The starting design is a 124-residue nanobody set against a virulence factor from Lichenihabitans, possibly just one domain of that protein.

Target sequence: MADLYVLSWRDIPAQVIVRDGLRTITRDLPKRFSDAIGRAASREGPAGIDDDPSQWRESAARRCSDDLEAAARDAIDEIERNYDGKMLAELSAAAGHSRPLTLR

Starting nanobody: QVQLQESGGGLVQPGGSLRLSCAASGRTDSVLMMGWFRQAPGKGREFVASIFVSNGRADYTDSVKGRFTISRDNAKNTMYLQMNNLKPEDTATYYCARFGLGGRRRRPEGYDHWGQGTQVTVSS

Predicted starting complex, target first:
């Protein structure tokens, strides 16, 4: 079994990380995610990416199969389904902060 | 996965100008930010400038503000550093770098891909 994490800038996903104790693979989300992060962060100037305190967040690990490439691919597909263009635009406009689900 | 190649360095007199280029190839499709660093002999790599790929917003170390301009041509996957009014203290090897997701923008440890560097010498 391996562990899967999502690295995000605030609430915008950036990268999927999969580890099995010996290997680590990383896969970046498609360009529209890094573009959304860039738009969100630059609303506060270059300092918006500043790391004190860091705005980069790792998700809790979830278990996945030992097929690290397939696990990463499946997670990216799931994230893409959950983060459409409207959601990314809203996240960017809100400086990377999501709205509570009860208010959406 | 990404390969970076600097060019444009050389010898110039104080007050002169140079334009550095950084050509990117390979996997360039999810780059958030690019940067320029420089390293003088016996010193660590220091931050010079960075640029967001999405909108061109730039950041500079104080000593180069008003003299250096970072820019990017997205069609060519090429980043530039225009260096005007060069001073002897600008003498260094200049490196372009790709920001690593999760990193710190002004720290070399925040960058995960580097070019091999180009020498800039301002005669003294």
């Amino acid at each position: 079994m391996a562990d899967l994490y999502v690295l995000s800038w605030r609430d915008i996903p950036a990268q999927v990380i999969v580890r099995d104790g010996l290997r680590t693979i990383t896969r970046d989300l498609p360009k529209r995610f890094s573009d959304a992060i860039g738009r969100a962060a630059s609303r506060e100037g270059p300092a918006g990416i500043d790391d004190d305190p860091s705005q980069w967040r790792e998700s809790a690990a979830r278990r996945c199969s030992d097929d690290l490439e397939a696990a990463a691919r499946d997670a990216i597909d799931e994230i893409e389904r959950n983060y459409d263009g409207k959601m990314l635009a809203e996240l960017s406009a809100a400086a990377g902060h999501s709205r509570p689900l009860t208010l959406r | 996965q990404v390969q970076l190649q600097e060019s444009g360095g050389g010898l110039v007199q104080p007050g002169g100008s140079l334009r550095l280029s950084c050509a990117a190839s390979g996997r360039t499709d999810s780059v958030l930010m690019m940067g320029w660093f420089r390293q003088a002999p016996g010193k660590g790599r220091e931050f010079v400038a960075s640029i967001f790929v999405s909108n061109g917003r730039a950041d500079y170390t104080d000593s180069v503000k008003g003299r250096f301009t970072i820019s990017r041509d997205n069609a060519k996957n090429t980043m530039y550093l225009q260096m005007n009014n060069l001073k002897p203290e600008d003498t260094a090897t200049y490196y372009c770098a790709r920001f690593g997701l999760g990193g710190r923008r002004r720290r070399p440890e925040g960058y995960d891909h580097w070019g091999q560097g180009t020498q800039v010498t301002v005669s003294s």

Numbering is sequential along each chain, with no antibody scheme applied. All structures here are models, and every verdict on binding is a prediction from the modeled interface, with nothing measured.

In CDR1, the binder's S30 hydrogen-bonds to target D28, and L32 rests against target S34, I37 and W56. CDR2 lies along a helical stretch, with F52 and S54 packing against it and N55 and R57 hydrogen-bonding to target S42. In CDR3, F99 and L101 both meet target W56, R104 leans on target D51, and R105 forms a salt bridge with target D50. Each mutant is compared with the parent, meaning the best design so far.

The F52L variant's predicted affinity for the target decreases. The parent's CDR2 phenylalanine covers target G38, A41, S42 and I49, whereas leucine only grazes G38, S42 and I49. The binder's R57 also stops packing against S42. Small residues like glycine and alanine leave a flat patch on a helix, which a broad ring probably covers better than a branched chain.

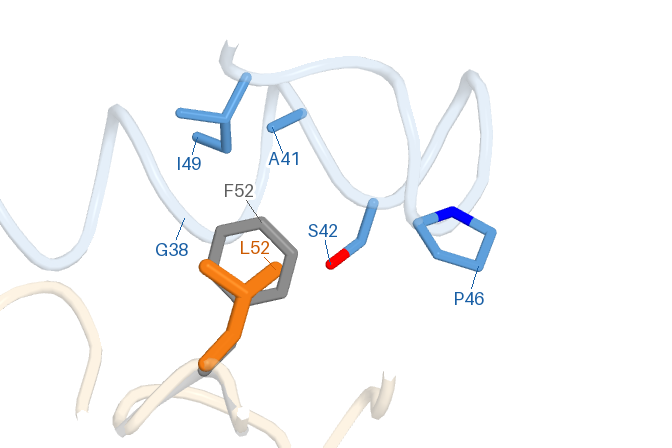
F52L near target G38, A41, S42, P46 and I49, with the old side chain gray, the new one orange and target residues blue. These views use one predicted model apiece and draw its polar contacts as dashes; the text counts only contacts that most of the models share.

The L32I variant probably binds far less strongly, going by the model. Leucine in CDR1 fits against target S34, I37 and W56, but the isoleucine mutant cannot be placed reliably. The two are equally large and similarly greasy, so shape is the likely issue: isoleucine branches right next to the backbone.

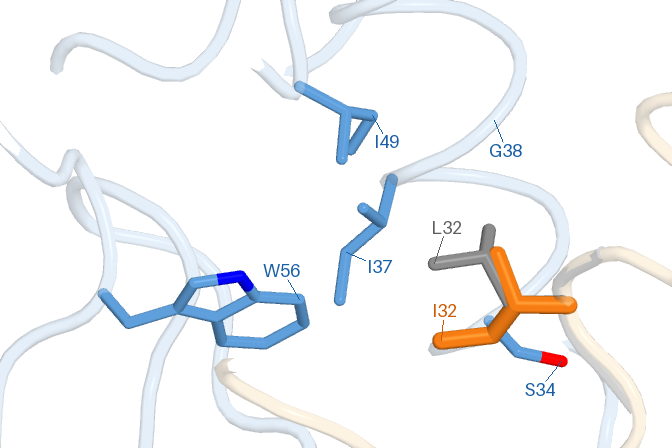
L32I laid onto the parent's pose, beside target S34, I37, G38, I49 and W56.

Per the calculation, F99I appears to compromise binding severely. The parent's CDR3 ring touches both I49 and W56 of the target, and with isoleucine no dependable binding mode emerges. Hydrophobicity alone seems insufficient, perhaps because spanning those two residues takes the ring's reach and flat face.

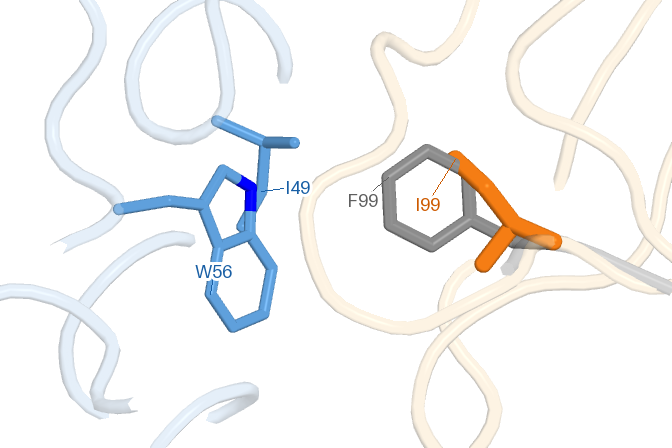
F99I superimposed on the parent's pose, with target I49 and W56.

With R104S, the binder may well hold the target much less avidly in the model. This CDR3 arginine lies against target D51, and the serine mutant has no convincing docked position. Serine gives up both length and positive charge beside an acidic patch, and either loss could matter.

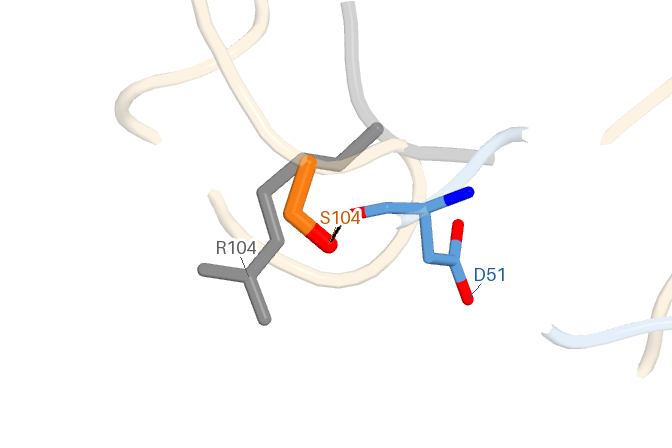
R104S next to target D51.

It would seem that L101K leaves predicted affinity far lower. The parent's leucine sits on target A14 and W56, both on strands, while the lysine mutant's placement is uncertain. Putting a charge against these nonpolar side chains would plausibly cost hydration with little in return.

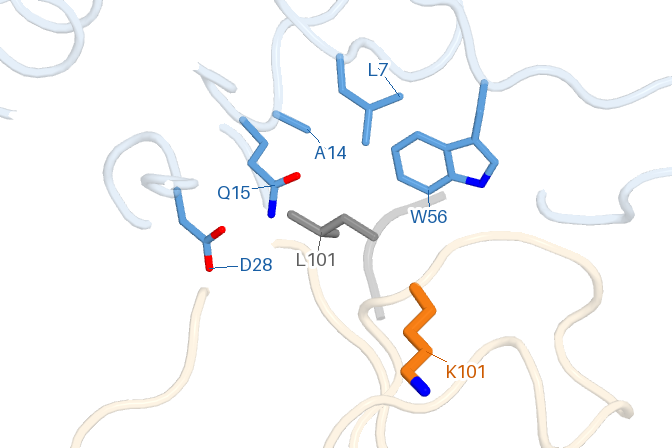
L101K overlaid on the parent's pose, among target L7, A14, Q15, D28 and W56.

For the G102A variant, modeled binding deteriorates sharply. The CDR3 glycine only brushes target L7 and W56, yet one added methyl leaves no trustworthy complex. Such light contacts don't explain that. The loop may need backbone angles that favor glycine, or there may be no spare room.

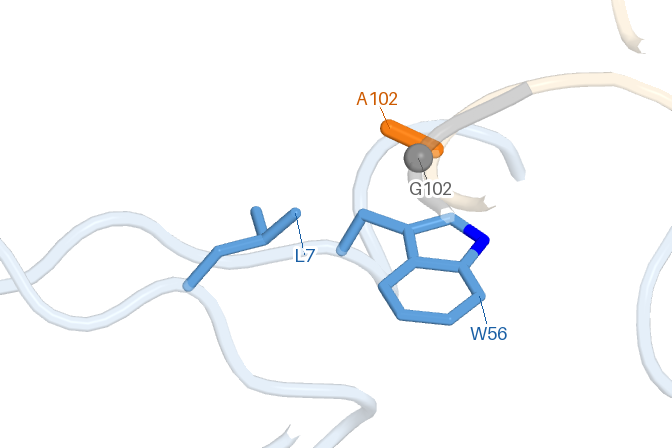
G102A with target L7 and W56.

The G103D variant's computed affinity drops steeply. This neighboring glycine makes only slight contact with target W56, and the aspartate mutant finds no credible fit. The substitution restricts the backbone and brings a negative charge near target D50 and D51, so both effects are suspects.

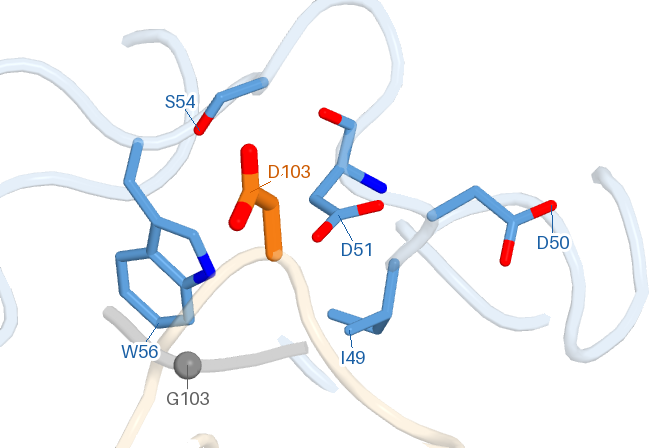
G103D placed on the parent's pose, near target I49, D50, D51, S54 and W56.

The G102V variant is expected to bind much less strongly. Valine might in principle make more of glycine's glancing contact with target L7 and W56, but the model cannot settle on an arrangement. As with alanine, crowding or loop strain is a reasonable guess.

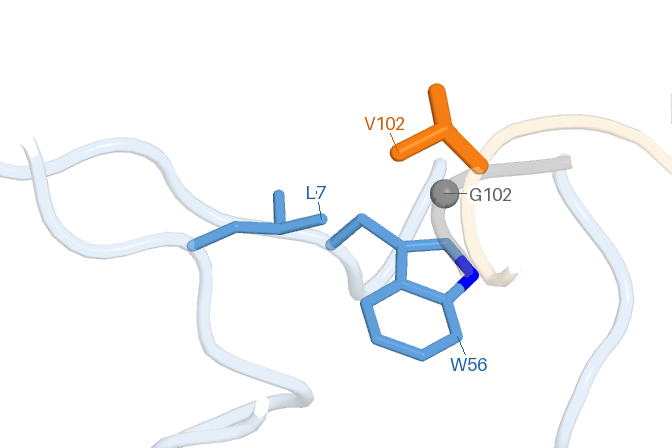
G102V mapped onto the parent's pose, beside target L7 and W56.

Per the prediction, G102L appears to compromise binding heavily. Leucine avoids valine's branch near the backbone, yet it too yields no reliable complex where glycine skimmed target L7 and W56. With side chains of different sizes faring alike, the position seems to need glycine itself.

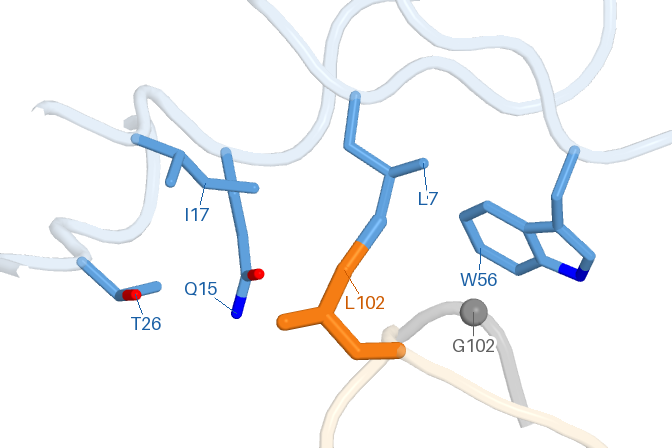
G102L among target L7, Q15, I17, T26 and W56.

With R105Y, the binder is predicted to grip the target far less avidly. Tyrosine packs against target P46, I49 and D50, and the binder's L101 picks up target Q15, but the salt bridge to D50 is gone. The added packing apparently cannot replace that charge pair.

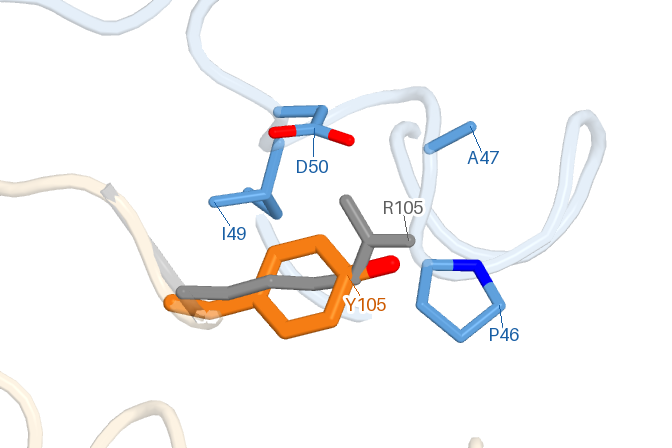
R105Y with target P46, A47, I49 and D50.

It would seem that L101F leaves computed affinity higher. Phenylalanine keeps leucine's contacts with target A14 and W56 and extends to Q15, D28 and S34. Taken with the lysine result, this suggests a site that prefers an uncharged side chain and has room for a larger one, reaching from the strands to the helix. L101F becomes the parent.

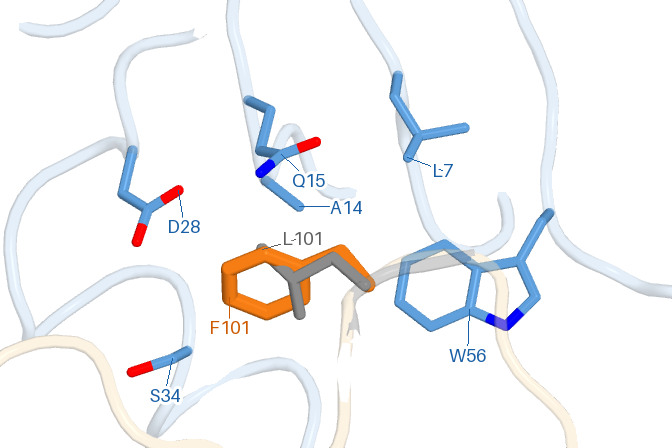
L101F among target L7, A14, Q15, D28, S34 and W56.

For the R57V variant, predicted binding improves. The CDR2 arginine hydrogen-bonds to the backbone of target S42 and lies against S42 and G45. Valine gives up that bond but keeps the packing and adds P46. Elsewhere, the binder's F52 trades target A41 for P46, and R104 gains a hydrogen bond to the backbone of target D50. Hydrogen bonds from the G103 backbone to target W56 and from R105 to the target's P46 backbone disappear.

A compact nonpolar group may let CDR2 nestle against the proline, though the shifts in CDR3 could contribute too. The parent is now L101F+R57V.

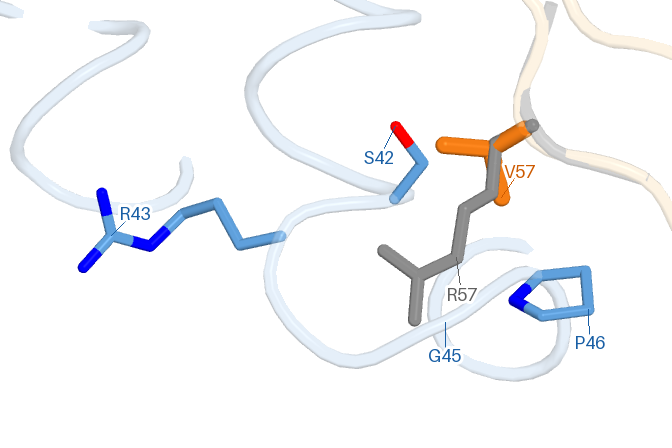
R57V near target S42, R43, G45 and P46.

The R98F variant's modeled affinity decreases. This arginine at the base of CDR3 only grazes target D28, and phenylalanine makes no lasting contact with the target. The binder's F52 regains target A41 and G103 recovers its bond to W56, but L32 loses target S34, and V57 loses G45 and P46. The effect looks indirect, as though R98 helps position the loops.

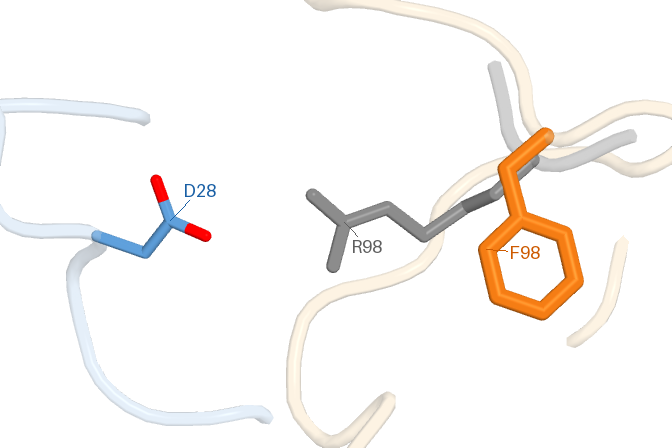
R98F with target D28.

The R105K variant probably binds less strongly, according to the model. In this parent, arginine packs against target P46, A47, I49 and D50, and holds D50 through both a backbone hydrogen bond and the salt bridge. Lysine keeps the backbone bond and the packing on A47 and D50, and it hydrogen-bonds to the P46 backbone, but it loses the salt bridge and I49. The binder's F52 and V57 also come off P46. As with tyrosine, the bridge is missing, which suggests that arginine's reach and forked tip matter along with its charge.

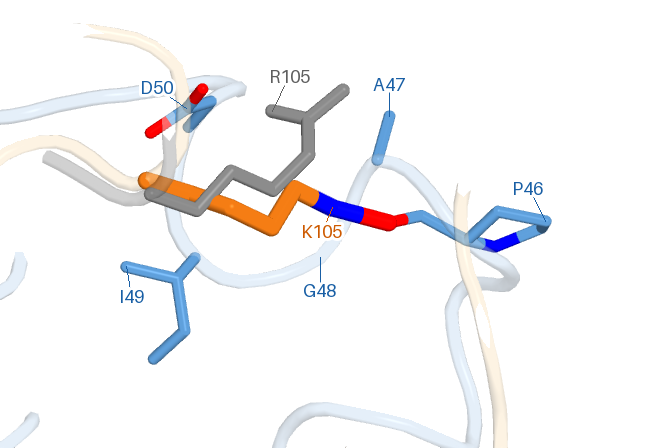
R105K beside target P46, A47, G48, I49 and D50.

Per the model, V57K appears to compromise binding. Lysine restores the hydrogen bond that arginine made to the backbone of target S42, but gives up valine's contacts with G45 and P46. The binder's R104 also loses its bond to the backbone of target D50. Both long, charged residues trail valine here, so close packing on the proline seems worth more than the bond to S42.

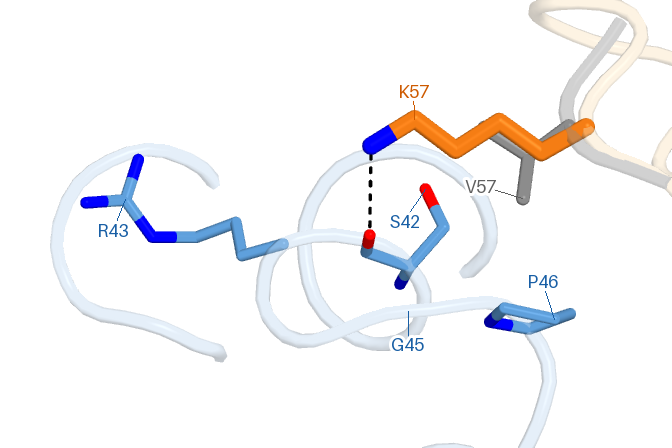
V57K near target S42, R43, G45 and P46.

With G103A, the binder may well bind less avidly, as computed. Glycine lightly touches target D50 and W56, and alanine just as lightly touches I49 and W56. The binder's F52 regains target A41, but V57 slips off G45 and R104 loses its bond to the D50 backbone. Since aspartate also fared worse, glycine may be what lets the loop present R104.

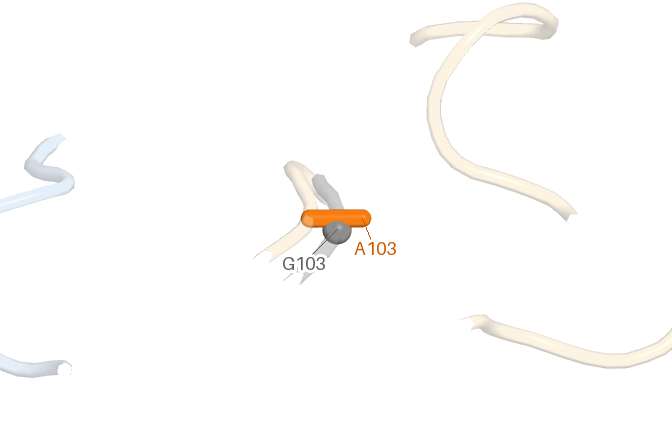
G103A, with no target residue close enough to be drawn.

The best design overall is L101F+R57V, which has a confidently modeled interface and is predicted to bind far better than the start.

Final nanobody: QVQLQESGGGLVQPGGSLRLSCAASGRTDSVLMMGWFRQAPGKGREFVASIFVSNGVADYTDSVKGRFTISRDNAKNTMYLQMNNLKPEDTATYYCARFGFGGRRRRPEGYDHWGQGTQVTVSS

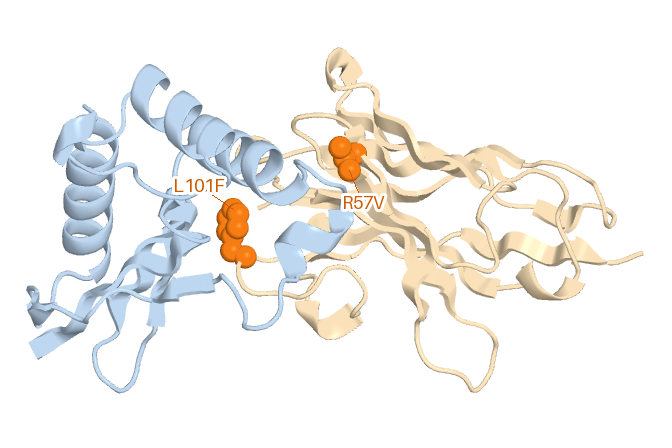
The final complex, with the target pale blue, the binder pale orange and the substituted side chains V57 and F101 as orange spheres.

For this target, the predictions favor well-shaped hydrophobic contacts around its W56 and I49: leucine at binder position 32 and phenylalanine at 99 and 101. Along the helical face, they favor a ring at binder position 52 and compact valine at 57, both reaching target P46. At the target's acidic D50 and D51, they favor arginine at binder positions 104 and 105, with the latter making the salt bridge. Glycines 102 and 103 and R98 appear to support this arrangement despite little direct contact.

The models argue against side chains at 102 or 103, positive charge at 57 or 101, and aliphatic replacements for the rings at 52 and 99. Even conservative swaps such as L32I and R105K are predicted to cost affinity.